# Fitting a nanobody to a sterol carrier protein

How does a binder cover exposed nonpolar side chains without stranding the polar groups among them? That is the problem at this largely helical site on a putative sterol carrier protein from Rhodobacterales. Every structure here is predicted, and every verdict on binding is computed from those structures rather than measured.

Target: MCIIGAVHGMSNILQNFIEVLDPRVRGVLRGTAKLILEGEGTVMMDADGARLGDGEADVILKASETVFRAIMDGSQNPVMAYMNGKLKLEGSPQRALKVSAILTGK

Starting nanobody: QVQLQESGGGLVQAGGSLRLSCAASGSILDGIFVGWYRQAPGKQREFVAISVFTLKYYAGSVKGRFTISRDNAKNTVYLQMNSLEPEDTAVYYCNVKINNENYWGQGTQVTVSA

In silico complex, binder last:
């Protein structure tokens, strides 16, 4: 029980993000985006969906799991998170805004 | 390095208007995040307005009364403050964020009397 729970706990965060984000990005996201979940790992996204991986991306967003979850559920404005230092950005600010809107499900 | 200088603060009666200006030096404002924050005595600095490209965001307490704008040719950010209330009394700070780095002005005092 504990061993199984520990293994699923280590992978569940990234898998949960992939499950939530895959339908939001499929056929919608242009280019390639990477989410870096501080202390957890990375999720790659493009028009073909979301997946585990760590490759080249046009836009890179870095934040804690908590900040990303708040952005994805709409309780944290991603622009505010960036301005307050809770979210880091690499790549075009214009494209990062589009990626952030997709993360919120809008 | 970006240096920011606010101006336009002062004393105004409730219901009045002020226009704050923030002159930036050493860089351009095109395509970057700019904002206004304020800090009342004994309180944390709080968000007032943010502009990025054509997008503008406002704190709920100022929406409909304040307008952020910019003139990239003059490298200046503005905050038009209408229908001022005593609760708007604070030091107002201009902010720009470039490459994950914040740059702040020294602030300008706005005091709204009843």
């Amino acid at each position: 029980m504990c061993i199984i729970g520990a293994v699923h706990g280590m992978s569940n965060i990234l898998q949960n993000f992939i499950e939530v984000l895959d339908p939001r990005v499929r056929g919608v996201l242009r280019g390639t985006a990477k989410l870096i979940l501080e202390g957890e790992g990375t999720v790659m996204m493009d028009a073909d969906g979301a997946r585990l991986g760590d490759g080249e991306a046009d836009v890179i967003l870095k934040a804690s799991e908590t900040v990303f979850r708040a952005i994805m559920d709409g309780s944290q404005n991603p622009v505010m998170a960036y301005m307050n230092g809770k979210l880091k950005l690499e790549g075009s600010p214009q494209r990062a805004l589009k990626v952030s809107a997709i993360l919120t499900g809008k | 390095q970006v240096q920011l200088q606010e101006s336009g603060g002062g004393l105004v009666q409730a219901g009045g208007s002020l226009r704050l200006s923030c002159a930036a030096s050493g860089s351009i404002l095109d395509g970057i995040f700019v904002g206004w924050y304020r800090q009342a005595p004994g309180k944390q600095r709080e968000f007032v307005a943010i502009s990025v490209f054509t997008l503008k965001y406002y704190a709920g307490s100022v929406k409909g009364r304040f307008t952020i704008s910019r003139d990239n040719a003059k490298n200046t950010v503005y905050l038009q403050m209408n229908s001022l209330e005593p609760e708007d009394t604070a030091v107002y700070y201009c902010n720009v964020k470039i490459n994950n780095e914040n740059y702040w002005g020294q602030g300008t005092q706005v005091t709204v009397s009843a």

Numbering is sequential along each chain, not by an antibody scheme. Each step makes swaps in the parent, the best binder so far. Residues belong to the binder unless assigned to the target.

## The loops and the target's helical face

Step 1 makes F53->I and K97->V, and the prediction is a large loss in affinity. In the parent, F53 of CDR2 covers target P93, Q94 and L97, while K97 of CDR3 hydrogen-bonds to the backbone of target Y82 and M83. The variant cannot be placed reliably. A valine side chain cannot make those bonds, a plausible cause, though either swap could be responsible.

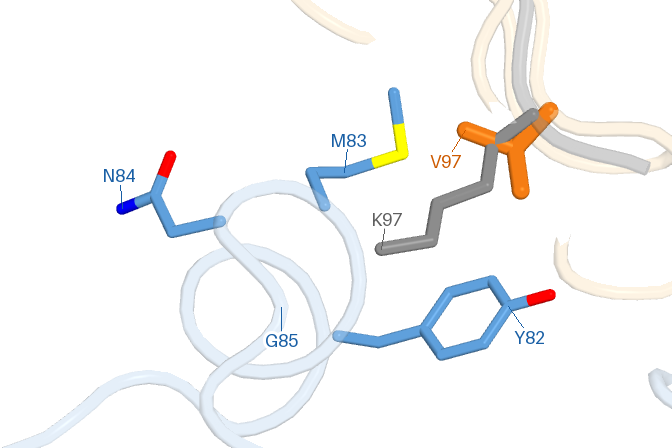
K97->V on the parent's pose near target Y82 and M83, with the old side chain gray, the new one orange and target residues blue. These views use one predicted model apiece and draw its polar contacts as dashes; the description keeps to bonds found in a majority of the models.

Step 2 tries I50->F and N100->L; modelled binding drops sharply, and the pose becomes uncertain. A ring may crowd the place where I50 meets target M80 and M83. Leucine also lacks the amide with which N100 bonds to the backbone of target L89.

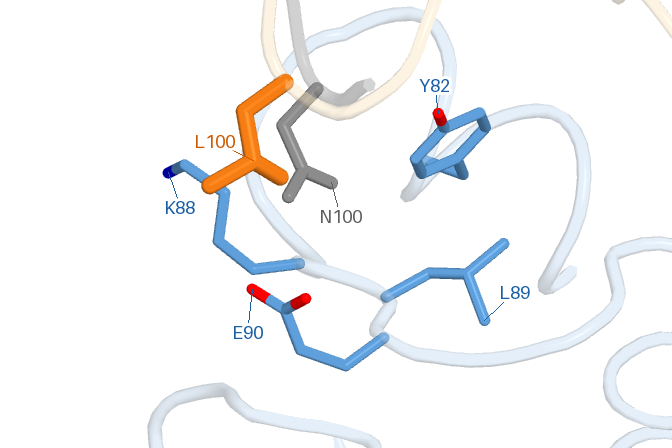
N100->L laid onto the parent's pose, beside target Y82, K88, L89 and E90.

With G35->S and F53->L, the step 3 binder should bind more avidly than the parent. S35 in CDR1 grazes target M83, where glycine has no lasting contact. L53 keeps target Q94 and L97 but leaves P93, and I50 loses target M80. These contacts do not explain the gain. Both swaps carry forward.

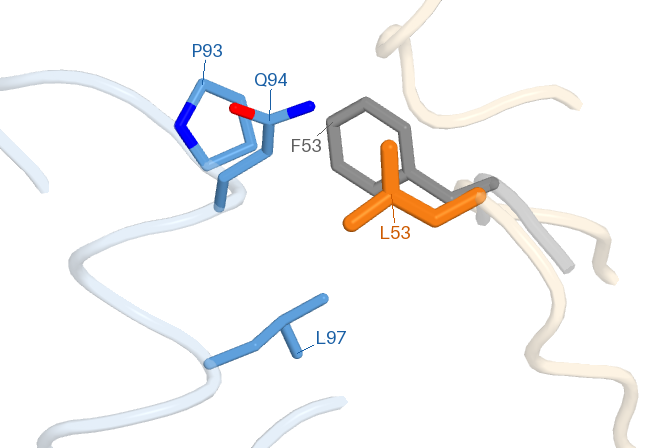
F53->L beside target P93, Q94 and L97.

Step 4, S35->G with T54->D, gives essentially no change in predicted affinity. The light touch on target M83 goes, while I50 regains target M80 and V52 reaches target V79. Position 54 makes no stable contact with either side chain, which may be why a charge is tolerated. The parent stays.

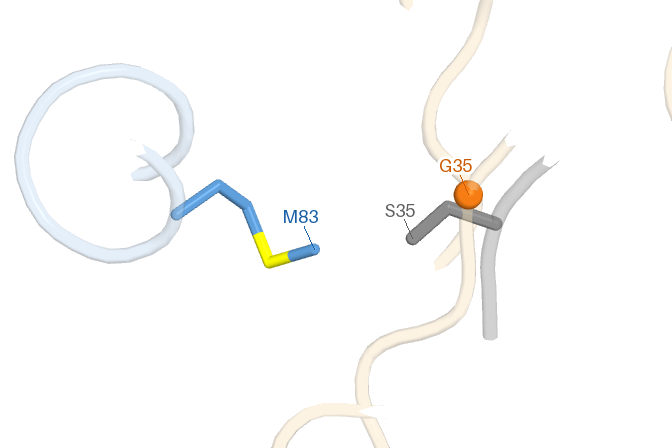
S35->G beside target M83.

## Around target V79, Y82 and P93

Step 5 tries G31->L and Y57->A; computed binding falls steeply, with no dependable pose. In the parent, G31 only brushes target P93, whereas Y57 lies against target N77 and V79. Alanine may be too small to cover that patch, though added bulk at 31 could also matter.

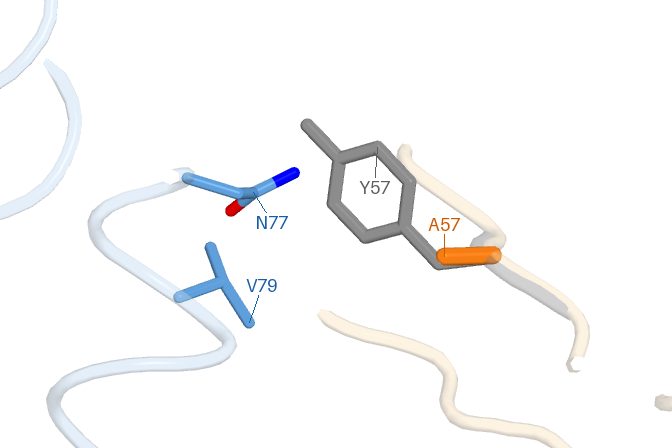
Y57->A on the parent's pose, with target N77 and V79.

With F33->L and Y57->R, the step 6 binder should bind far less avidly than the parent. F33 normally sits among target V79, Y82, M83 and P93, a broad nonpolar surface suited to a flat ring. No trustworthy pose emerges, but leucine probably covers less of it, and arginine would bring charge near target V79.

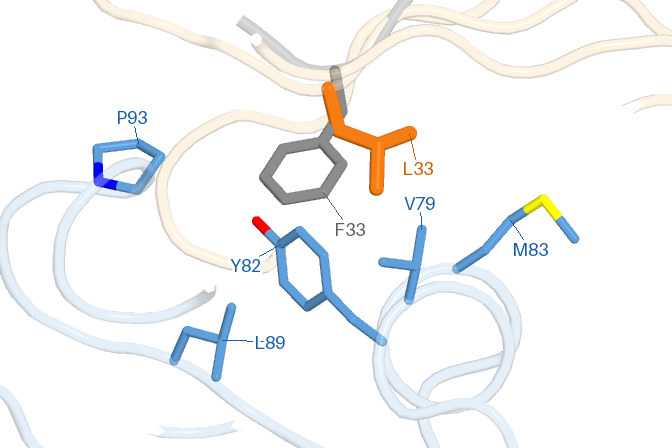
F33->L among target V79, Y82, M83, L89 and P93.

Step 7 pairs F33->L with Y57->S, for a large predicted loss in affinity. The pose is again unresolved. The recurring leucine is suspect, but small, polar serine is also an unlikely partner for target V79, so the causes remain entangled.

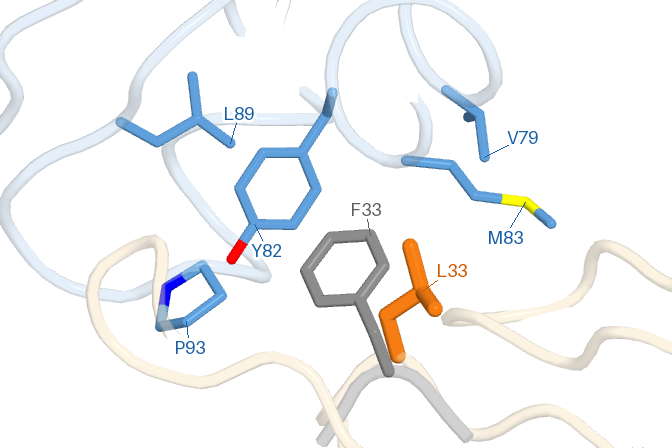
F33->L with target V79, Y82, M83, L89 and P93 around it.

Step 8 tries G31->E and N100->L; modelled binding drops heavily, and no clear complex forms. As in step 2, removing the amide that bonds to target L89 is a reasonable explanation. A new charge near target P93 is another.

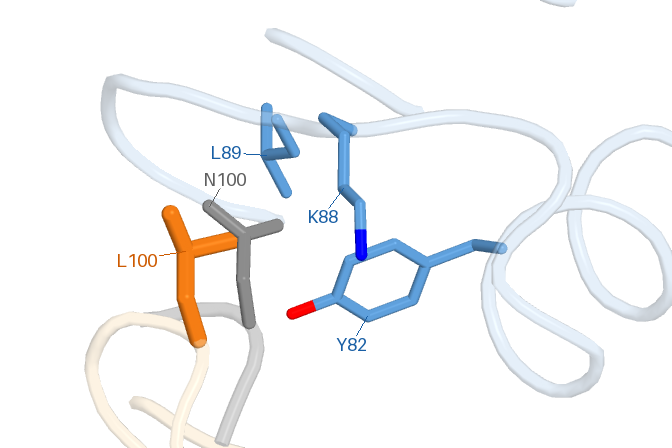
N100->L overlaid on the parent's pose, near target Y82, K88 and L89.

With S35->G and N99->D, the step 9 binder should bind about as avidly as the parent, which is retained. Amide or acid, position 99 only skims target Y82, so its chemistry seems to matter little. As in step 4, I50 recovers target M80 as position 35 lets go of target M83.

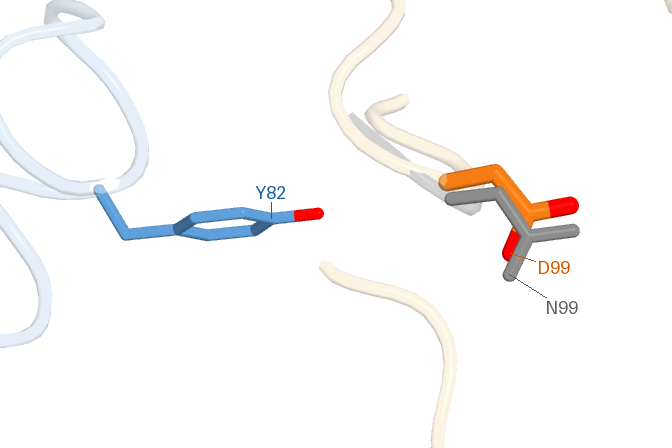
N99->D beside target Y82.

Step 10, F33->Y with L53->E, brings a predicted loss in affinity. Y33 keeps target Y82 and P93 and adds L97, but gives up V79 and M83. Binder Y57 shifts from target V79 to M80, and E53 still lies against target Q94 and L97. A hydroxyl and a carboxylate are both costly to take out of water, so either may suit these nonpolar neighbours poorly.

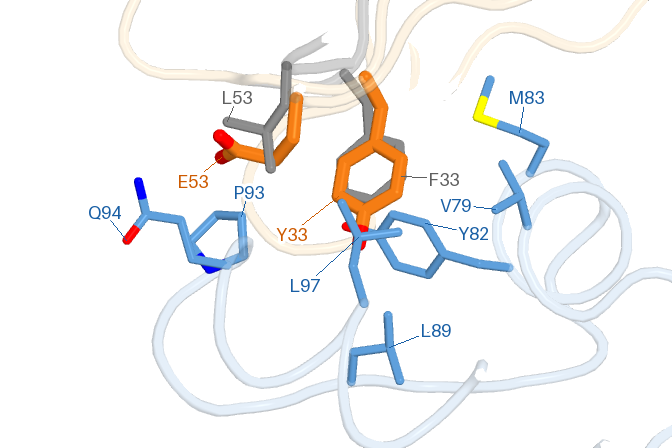
F33->Y and L53->E with target V79, Y82, M83, P93, Q94 and L97.

Step 11 tries L29->S and Y57->I; binding rises in the model. Position 29 has no persistent contact before or after. I57 keeps target V79 and releases N77, while V52 and L53 lose target L97. A branched aliphatic side chain apparently suffices against the target's valine, although the contacts alone do not account for the improvement. This variant becomes the parent.

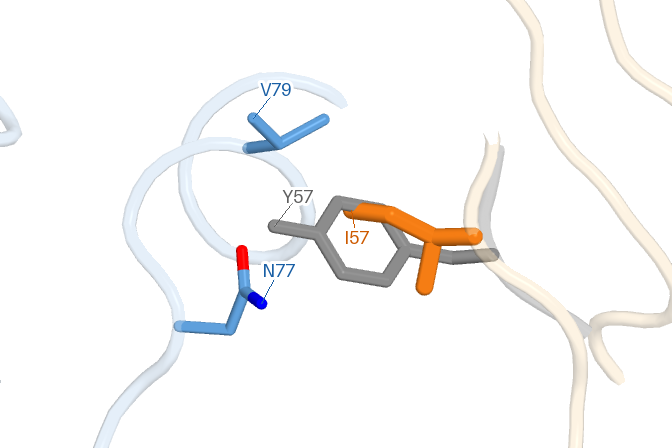
Y57->I beside target N77 and V79.

## CDR3 and its neighbouring loops

With L53->F and N95->S, the step 12 binder should bind roughly as avidly as the parent. The ring adds target L97 to P93 and Q94, V52 also reaches target L97, and I50 regains target M80. S95 loses asparagine's faint contact with target M83. More packing need not mean better predicted binding, and the parent stays.

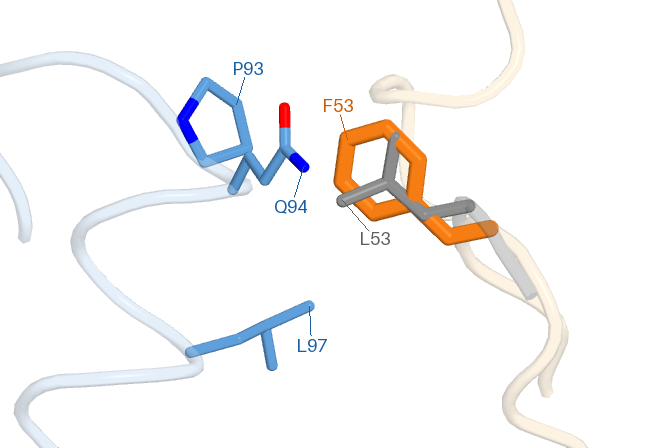
L53->F beside target P93, Q94 and L97.

Step 13 combines I50->S and N100->S, with a large loss in computed affinity. The variant has no convincing pose. Serine at 50 would remove nonpolar cover from target V79 and M83, and serine at 100, though polar, may be too short to reach the backbone of target L89.

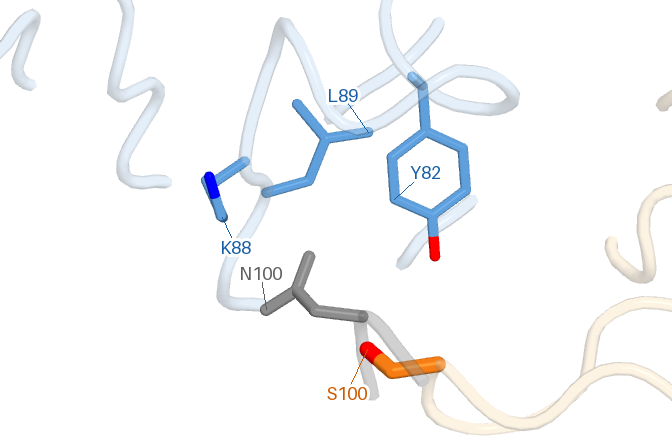
N100->S near target Y82, K88 and L89.

Step 14 tries G31->W and K97->F; predicted binding plunges, leaving the placement in doubt. Phenylalanine has no donor to replace lysine's bonds to the backbone of target Y82 and M83. Tryptophan may also crowd target P93.

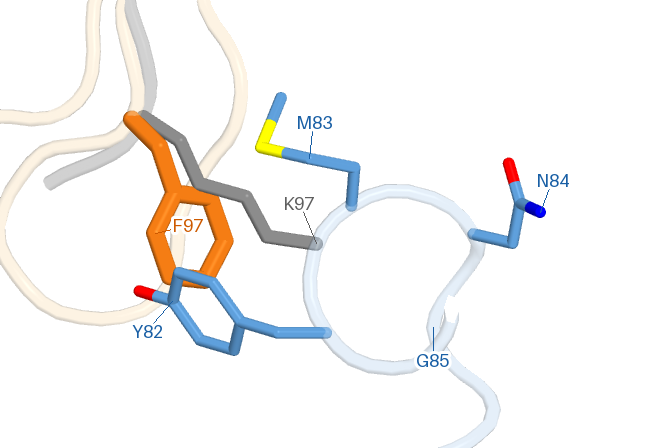
K97->F on the parent's pose, with target Y82, M83, N84 and G85.

With L53->M and K97->S, the step 15 binder should bind much less avidly than the parent. Without a reliable pose, we reason from the parent. Methionine looks a mild change beside target P93 and Q94, so suspicion falls on serine, which may not span the gap to the target backbone.

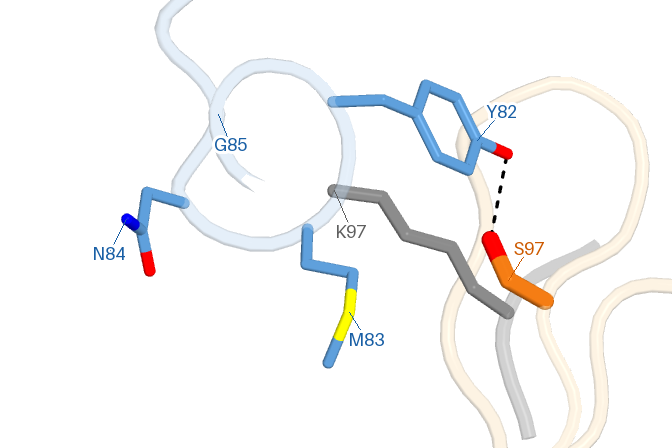
K97->S near target Y82, M83, N84 and G85.

Step 16, G31->F with K97->L, gives a large predicted loss in affinity and no settled pose. Leucine could mimic lysine's hydrocarbon stem against target Y82 and M83, but not its hydrogen-bonding tip. Bulk at 31 again complicates the reading.

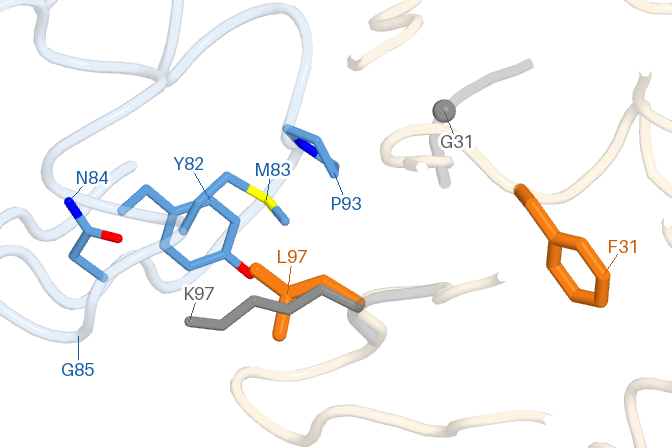
K97->L and G31->F on the parent's pose, near target Y82, M83 and P93.

Step 17 tries K97->N and N102->L; modelled binding rises. N97 still rests against target Y82 and M83, giving up the backbone bond to M83 but bonding to both backbone and side chain of Y82. L102 packs against target M83, which asparagine only brushes. Elsewhere, framework Y37 gains a hydrogen bond to target N84, F33 reaches target L97 and I50 regains target M80, while the backbone of N100 loses its bond to target Y82. The pair plausibly preserves polar anchoring while adding nonpolar cover, but neither swap can take sole credit. Both are kept.

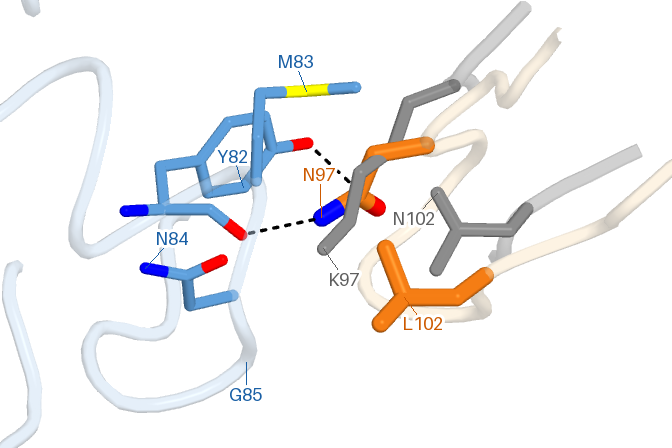
K97->N and N102->L with target Y82, M83, N84 and G85.

## The whole interface

The step 17 design is the best overall, carrying L29->S, G35->S, F53->L, Y57->I, K97->N and N102->L. Its modelled interface is confident, and it is predicted to bind far better than the starting nanobody.

Final nanobody: QVQLQESGGGLVQAGGSLRLSCAASGSISDGIFVSWYRQAPGKQREFVAISVLTLKIYAGSVKGRFTISRDNAKNTVYLQMNSLEPEDTAVYYCNVNINNELYWGQGTQVTVSA

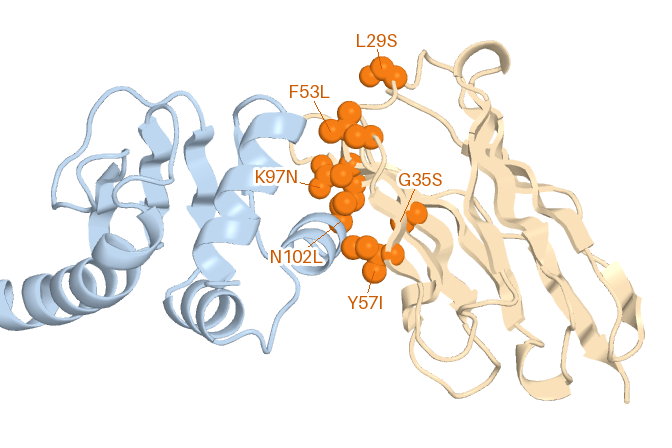
The final complex, with the target pale blue, the binder pale orange and side chains that differ from the start as orange spheres.

The predictions favor a nonpolar centre on the binder: phenylalanine at 33 among target V79, Y82, M83 and L97, F47 on target M80, and isoleucine at 50 across target V79, M80 and M83. Around it, they favor isoleucine at 57 on target V79, valine at 52 on target L97 and leucine at 102 on target M83. Leucine or phenylalanine serves at 53, beside target P93 and Q94.

Along the target backbone at Y82 and L89, they favor hydrogen-bond donors with enough reach: asparagine or lysine at binder position 97, and asparagine at 100.

Because the swaps come in pairs, the warnings are inferences. The predictions disfavor nonpolar or very short side chains at 97 and 100, leucine or tyrosine at 33, phenylalanine or serine at 50, small or charged residues at 57, glutamate at 53, and large replacements for glycine at 31.